A methionine on one of the target's helices sits at the heart of this site, with the binder's CDR2 side chains gathered around it. The target is an RTX toxin-activating lysine-acyltransferase from Roseobacteraceae, possibly a single domain of it, and the binder is a nanobody. Nothing here has been made or assayed, so every structure and outcome is a prediction.

Target sequence: MNLTAETSDPRRDPDAYDRNLGRLALLGATTATFGRHRLDHAVSILHGALMTGQFRIYLDEAGRPAGALIWAMLSEEMAETYLETGRLPDVAAWTSGPDLWLLSIIAQGPVVKQVVQDAFGPLFRAHERAFVLRPSKRGDRRVVAFTRDGVKVVRRLPPVRE

Starting nanobody: QVQLVESGGGLVQAGGTLKLSCAASGSLLDFNVMAWYRQAPGKQRELVASIFSLGYTDYADSVKGRFTISKDNAENTLYLRMNSLKPEDTAVYYCKAALTDNGETIFYWGQGTQVTVSS

This is the structural model for those sequences.
């Protein structure tokens, strides 16, 4: 499956918010990894992405949404709050600082690889690193940095307390 | 290179009103989000209010109901109307804008304008 990344500018397309909300919501609801979110959490992710423009939608050959990537630009303070609470930052924090955080990949099967290839290829080529918060099998969490030199665990965290 | 210049700060008595302006050298339509931050002496810079490209606004709890963020796209100016000012609102106020272009988010900051609220 060949994917086409869509670039859209909501400032130049007044219907883009509603269209992309529908695309992301339907895609998320039908993707096992994203569809497990509580509705309020899922909506907060999509709202943050759409308000800041920090997302990319990948279209299949028929022009249908097949995957998405959502990120935020966090300050150290807002990243620490995210790590402490385990909850995604409020939308105001998504442009709080210089650190690139990959918040969600909404994809399954072979689409995941293509999204990752774009993220660590052309999409974020201006960034030296990207951070991801990853759970482990034991419930611990890790902050992983993706750099040009490879992938590195930069911090280990206990499970979020209640 | 976009430049942001704040104005409208000054000394005001508690309970008073000020309106801050942030003039941009380019179009406000280029930004996904604009915001006001403030920094009191000895404290970290904190977010006061944000306005997003579609007009959605968000406020810090400490200013809700008293402050209003707005923008005028024709004049390329962001505003913060501050009512019912308190001594705790004393700070340097900064304008911020962010634009996301194909995976890169670019930030612009103004130099700040002082607001002092006397009791």
């Amino acid at each position: 499956m060949n994917l086409t990344a869509e670039t859209s500018d909501p400032r130049r397309d007044p219907d883009a918010y509603d269209r992309n909300l529908g695309r992301l919501a339907l895609l998320g609801a039908t993707t096992a990894t994203f569809g497990r979110h509580r509705l309020d959490h899922a909506v907060s992710i999509l709202h943050g992405a759409l308000m800041t423009g920090q997302f990319r939608i990948y279209l299949d050959e028929a022009g249908r949404p097949a995957g998405a990537l959502i990120w935020a630009m966090l300050s150290e303070e807002m990243a620490e709050t995210y790590l402490e609470t385990g909850r995604l930052p409020d939308v105001a924090a998504w442009t709080s600082g210089p650190d690139l955080w990959l918040l969600s990949i909404i994809a399954q099967g072979p689409v995941v690889k293509q999204v990752v290839q774009d993220a660590f290829g052309p999409l974020f080529r201006a960034h030296e690193r990207a951070f991801v918060l990853r759970p482990s099998k034991r419930g611990d969490r890790r902050v992983v940095a993706f750099t040009r030199d490879g992938v590195k665990v930069v911090r280990r965290l206990p499970p979020v307390r209640e | 290179q976009v430049q942001l210049v704040e104005s409208g700060g000054g000394l005001v008595q508690a309970g008073g009103t000020l309106k801050l302006s942030c003039a941009a050298s380019g179009s406000l339509l280029d930004f996904n989000v604009m915001a006001w931050y403030r920094q009191a002496p000895g404290k970290q810079r904190e977010l006061v209010a944000s306005i997003f490209s579609l007009g959605y606004t968000d406020y810090a709890d400490s200013v809700k109901g008293r402050f209003t963020i707005s923008k005028d796209n024709a004049e390329n100016t962001l505003y913060l109307r501050m009512n019912s000012l308190k001594p705790e609102d004393t700070a340097v106020y900064y304008c911020k804008a962010a634009l996301t272009d194909n995976g890169e988010t670019i930030f612009y900051w103004g130099q700040g304008t002082q607001v002092t609220v006397s009791s």

Residues are numbered sequentially along each chain, without an antibody numbering scheme. Each round modifies the best design so far and is judged against it.

The first round makes T100M in CDR3, where the threonine hydrogen-bonds to the backbone of target T52 and rests against G53 and Q54. The variant underperforms badly in silico and yields no reliable binding pose. Methionine lacks the hydroxyl and is much longer, so it may not fit this close to the target's backbone.

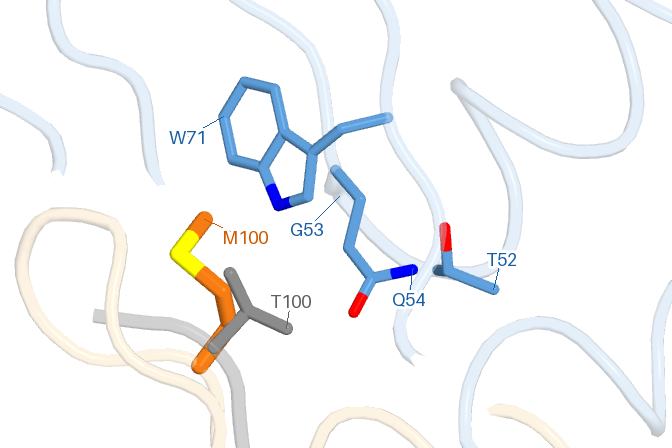
T100M beside target T52, G53 and Q54, with the old side chain gray, the new one orange and the target's residues blue. Throughout, dashed lines are the polar contacts of just the one model drawn; the discussion ignores those that don't recur across predictions.

G103W replaces a CDR3 glycine whose backbone hydrogen-bonds to target H127. It is predicted to be damaging. The bond survives, and the tryptophan lies against a hydrophobic patch that includes target L69, W71, P122 and L123. These added contacts do not explain the setback, though the loop may rely on glycine's conformational freedom.

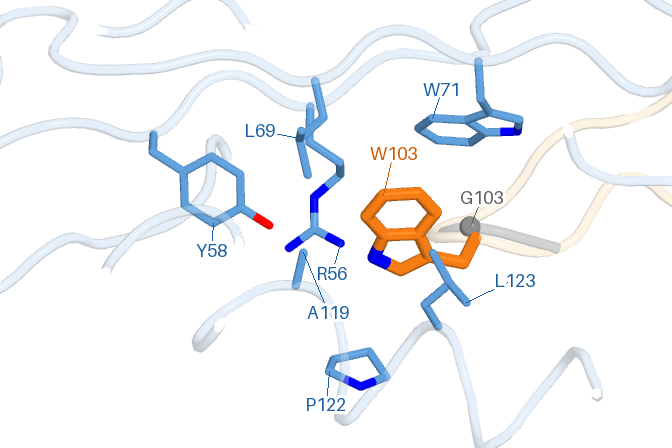
G103W among target L69, W71, A119, P122 and L123.

Next, G103R changes the same glycine, while N32G removes a CDR1 side chain that touches target T52 and hydrogen-bonds to its backbone. The pair underperforms severely in silico, and the complex cannot be modelled with confidence. Either the missing asparagine or a charge near the hydrophobic patch could be responsible.

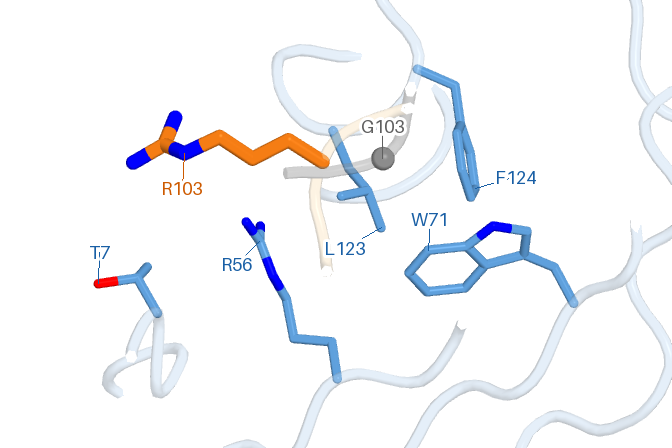
G103R near target R56, W71, L123 and F124.

G103D is then combined with T105I, which alters a CDR3 threonine that hydrogen-bonds to target Q54 and leans on M73. Together they are predicted to be highly damaging, again without a trustworthy pose. Isoleucine cannot make the threonine's bond and aspartate adds a charge, but this round cannot separate their effects.

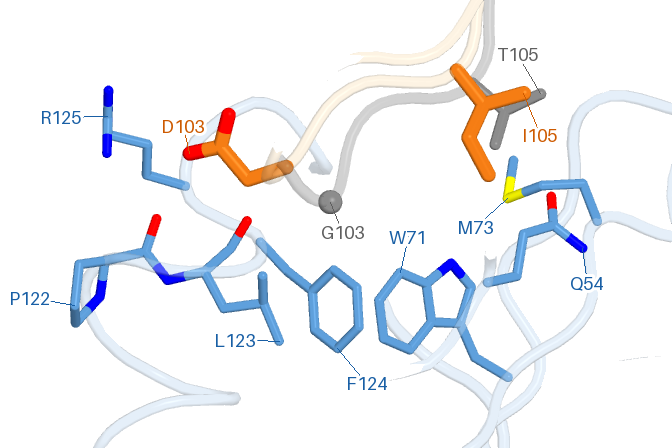
G103D and T105I laid onto the earlier design's pose, near target Q54, W71, M73 and L123.

A98V enlarges a CDR3 alanine that sits against target T95. The variant outperforms the starting design in silico and becomes the best design so far. Valine touches the same residue, probably filling the space more snugly. The gain comes even though binder T100 draws back from target G53 and Q54, and binder T105 loses its bond to Q54.

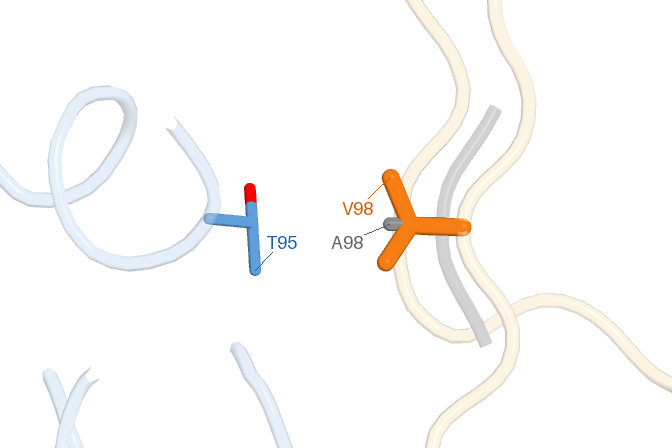
A98V next to target T95.

The following round pairs D30R and N32S in CDR1. In the current model, D30 makes a backbone hydrogen bond to target R11 and a salt bridge with R12, while N32 touches target R11 and T52 and bonds to the latter's backbone. The predicted damage is large. The new arginine keeps the backbone bond but brings positive charge close to R11, the serine only grazes the target, and binder G103 loses its bond to H127. Repulsion and the shortened side chain may both contribute.

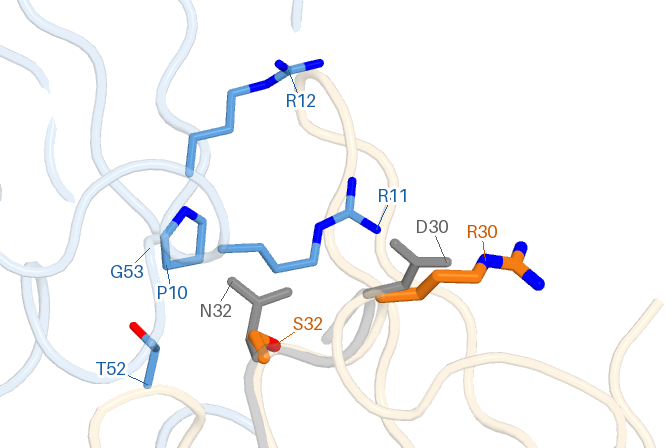
D30R and N32S near target R11, R12 and T52.

In CDR2, S50D changes a serine that just brushes target A92, and F52N replaces a ring lying against target M51, V91 and A92. This variant underperforms by a wide margin in silico. The aspartate meets V91 and the asparagine touches only M51, while binder N32 loses its bond to target T52 and binder L54 leaves M51. Such polar groups probably suit this hydrophobic surface poorly.

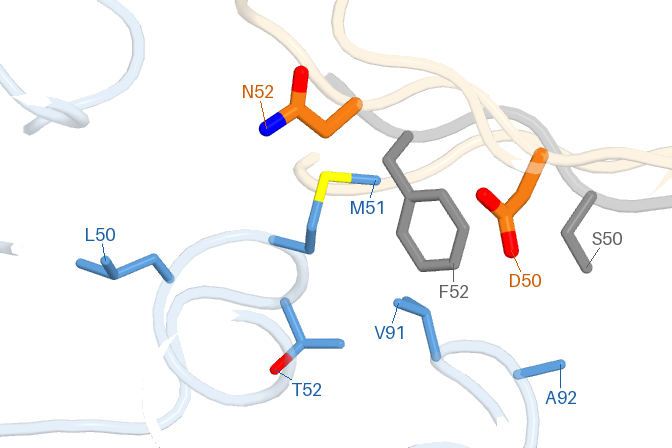
S50D and F52N facing target M51, V91 and A92.

L54Y and T100V come next. The CDR2 leucine contacts target Y17 and M51, while the threonine now only skims the target around T52 to Q54. The combination is predicted to be advantageous, and both substitutions are kept. Tyrosine offers Y17 and M51 a broader face, and valine, close to threonine in shape, settles against Q54. Either could account for the gain.

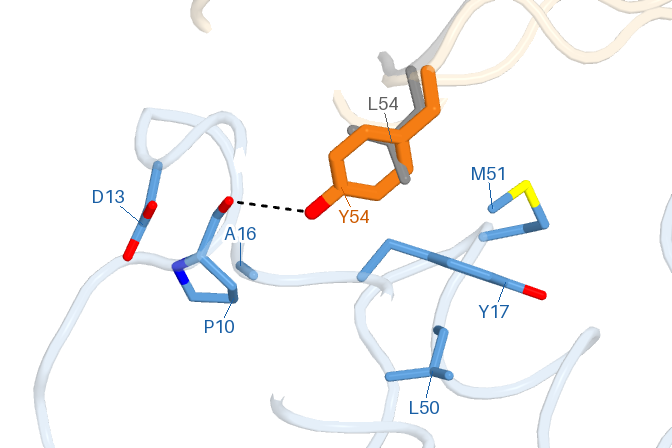
L54Y with target P10, Y17 and M51.

F52T shrinks the binder's phenylalanine, which at this point touches target M51, T52, V91 and A92. It outperforms the best design so far in silico and is carried forward. The threonine contacts only M51, but binder D58 gains a hydrogen bond to the backbone of V91, and binder S53 reaches target R11. Removing the bulky ring may let its neighbours sit closer.

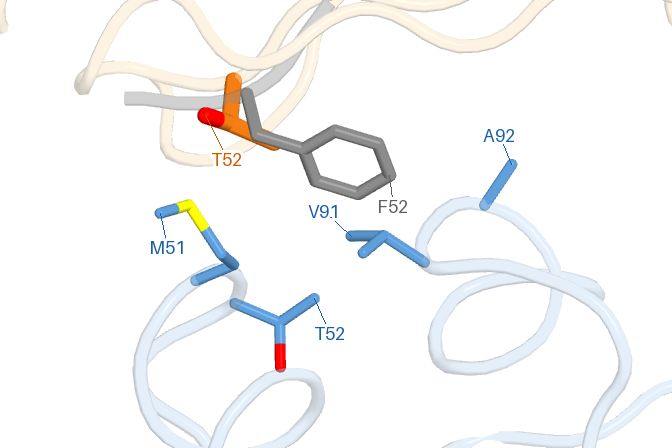
F52T beside target M51, T52, V91 and A92.

F107R exchanges a CDR3 ring that covers target T95 and G97 for a long, charged side chain. The prediction is that it is damaging. Arginine stays against G97 and bonds to its backbone, but contact with T95 is lost, as is binder D58's bond to V91. A flat ring seems to fit this loop better.

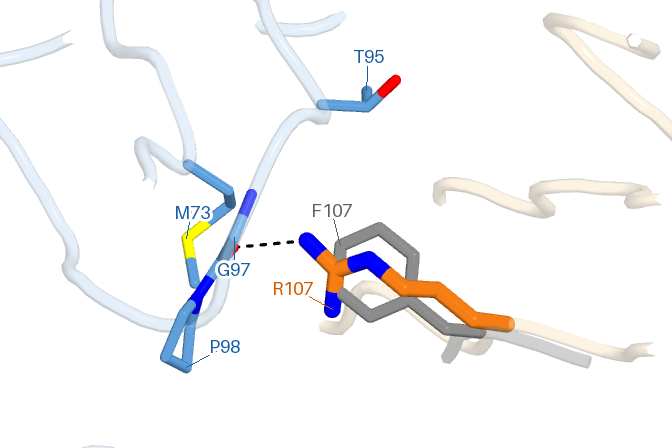
F107R near target M73, T95 and G97.

G103Y revisits the glycine bonded to target H127. It is predicted to be tolerated, with no clear gain, so glycine stays. Tyrosine spreads over the patch around target W71 and hydrogen-bonds to target Y58 and D118. However, the H127 bond disappears, along with CDR2's bonds to the backbones of target P10 and V91. Gains and losses may roughly cancel.

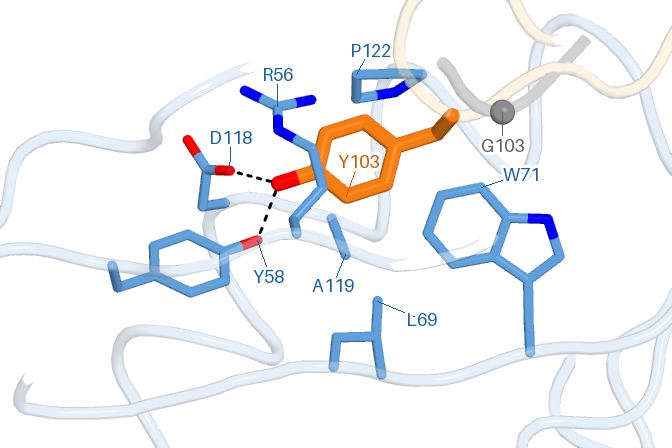
G103Y among target R56, Y58, W71, D118 and P122.

D30L removes the negative charge from the CDR1 residue whose backbone bonds to target R11. The variant performs about equally in silico and is not adopted. Leucine keeps that bond, which needs no particular side chain, so the charge appears dispensable.

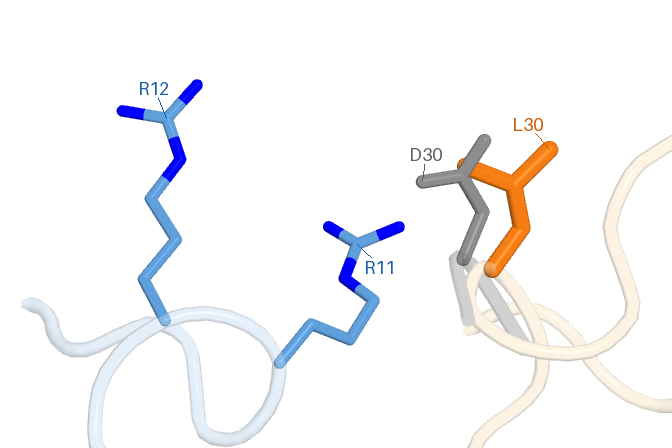
D30L beside target R11 and R12.

V33I lengthens a CDR1 valine that hardly reaches target T52 and T95. Alongside it, Y54F removes the hydroxyl from a tyrosine that bonds to the backbone of target P10 and lies against Y17 and M51. The pair is predicted to be advantageous and gives the new best design so far. Isoleucine reaches target V91 and A92, while phenylalanine keeps Y17 and M51. Better hydrophobic packing may outweigh the lost bond, though neither substitution is tried alone.

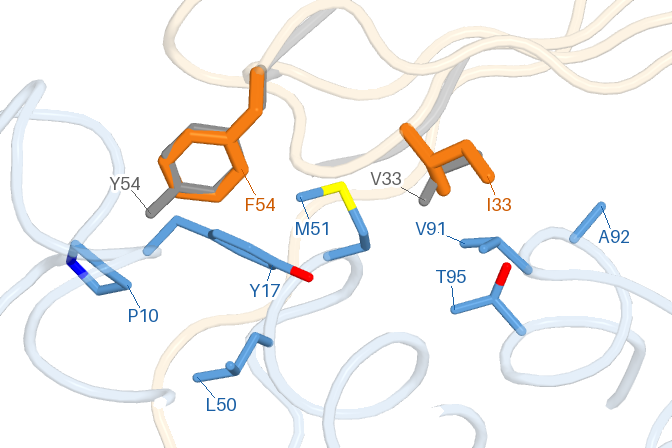
V33I and Y54F with target Y17, M51, V91 and A92.

I33R replaces that isoleucine against target V91 and A92, and G103S adds a small side chain to the residue bonded to H127. In silico the variant underperforms drastically, with no dependable pose. Burying arginine against nonpolar residues is a plausible cause, but the serine may share the blame.

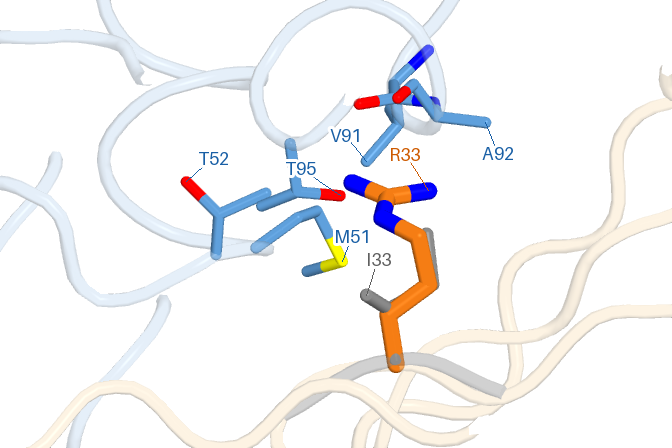
I33R laid onto the earlier design's pose, near target M51, V91, A92 and T95.

Back in CDR2, S53L enlarges a serine that lightly touches target R11, and D58N neutralizes the aspartate bonded to the backbone of V91. These substitutions are jointly predicted to be damaging. Leucine does rest against R11, but asparagine loses the bond and merely grazes target D90. The new contact may be too little compensation.

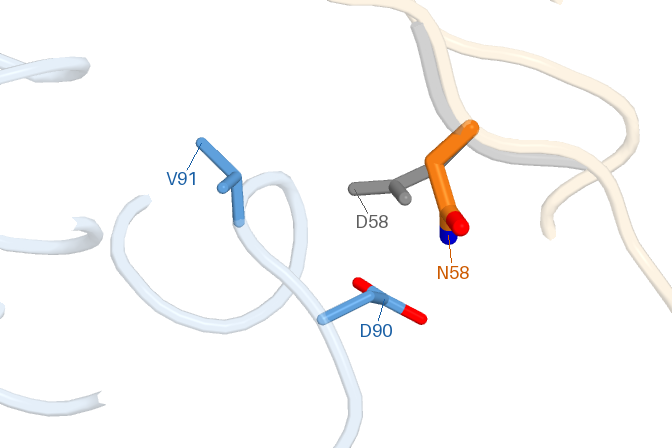
D58N near target D90 and V91.

L29N alters a CDR1 leucine at the fringe of target R11, and V98P replaces the valine against T95. The result underperforms heavily in silico, leaving no credible pose to inspect. Proline restricts the backbone and removes its hydrogen-bond donor, which could distort CDR3, although the loss of the leucine may also matter.

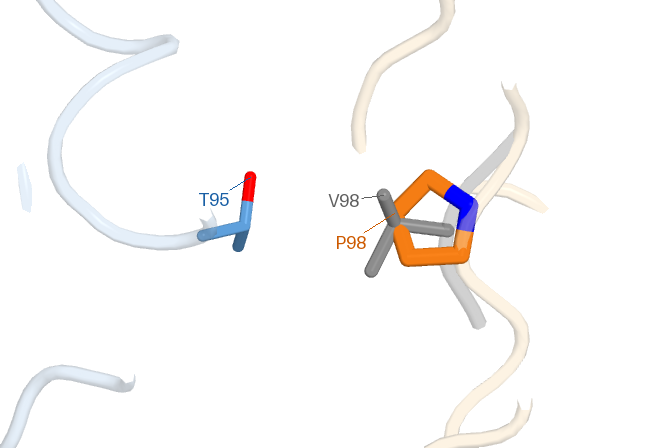
V98P laid onto the earlier design's pose, next to target T95.

T52N changes the binder threonine that rests on target M51. It is predicted to be very damaging. Asparagine bonds to the backbone of M51 instead of packing against it, while binder N32 loses packing with target T52 and binder I33 leaves A92. As with the earlier asparagine here, a polar amide seems to disturb a spot that prefers some nonpolar surface.

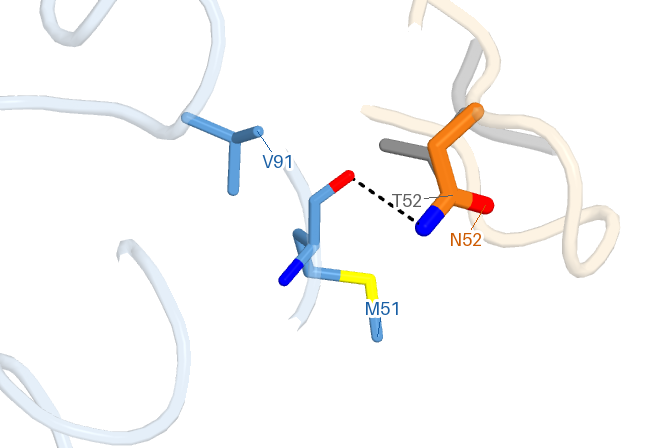
T52N beside target M51 and V91.

G103D is now tried alone at the glycine bonded to target H127. It underperforms sharply in silico. The backbone bond remains, but the aspartate lies against target L123 and F124, where shedding water from a charge is probably costly. This substitution could therefore have been enough to sink its earlier pairing with T105I.

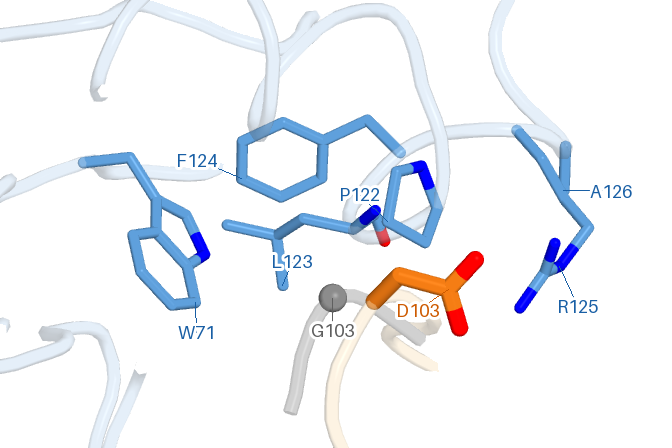
G103D near target W71, P122, L123 and F124.

The best design overall carries V33I, F52T, L54F, A98V and T100V. It far outperforms the starting nanobody in silico, and its interface is modelled with confidence.

Final nanobody: QVQLVESGGGLVQAGGTLKLSCAASGSLLDFNIMAWYRQAPGKQRELVASITSFGYTDYADSVKGRFTISKDNAENTLYLRMNSLKPEDTAVYYCKAVLVDNGETIFYWGQGTQVTVSS

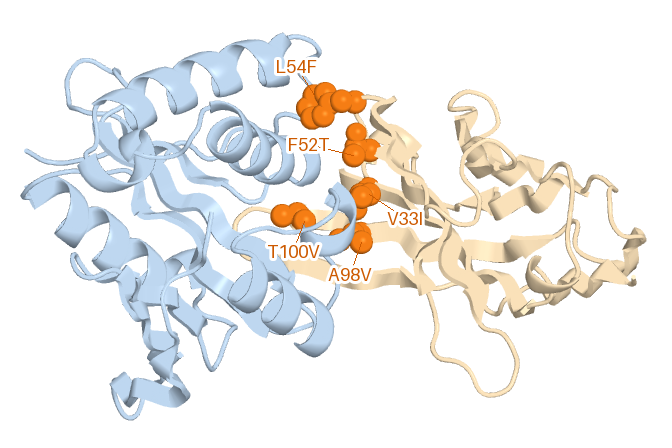
The whole final complex, with the target pale blue, the binder pale orange and the side chains that differ from the start as orange spheres.

Against this target, the predictions favor a closely fitted, largely nonpolar centre. Target M51 is best surrounded by a compact threonine at binder position 52 and aromatic rings at 54 and 56, which also reach target Y17 and H47, respectively. Isoleucine at 33 suits target V91 and A92, with framework L47 also touching A92. In CDR3, the favored arrangement puts valine at 98 and phenylalanine at 107 against target T95, and valine at 100 against Q54.

Polar contacts surround this centre. Binder N32, D58 and K96 bond to the backbones of target T52, V91 and T95, respectively, and binder N102 bonds to R56, though none of these is probed alone. Position 30 bonds to target R11 through its backbone and accepts aspartate or leucine. At 103, nothing tried beats glycine, and only tyrosine matches it.

The predictions argue against asparagine at 52, methionine at 100, aspartate or tryptophan at 103, and arginine at 107. Arginine at 30 or 33 and proline at 98 are also suspect, although each appears only in a pair. Extra contacts alone do not make a better design here: the models favor side chains that fit while leaving their neighbours well seated.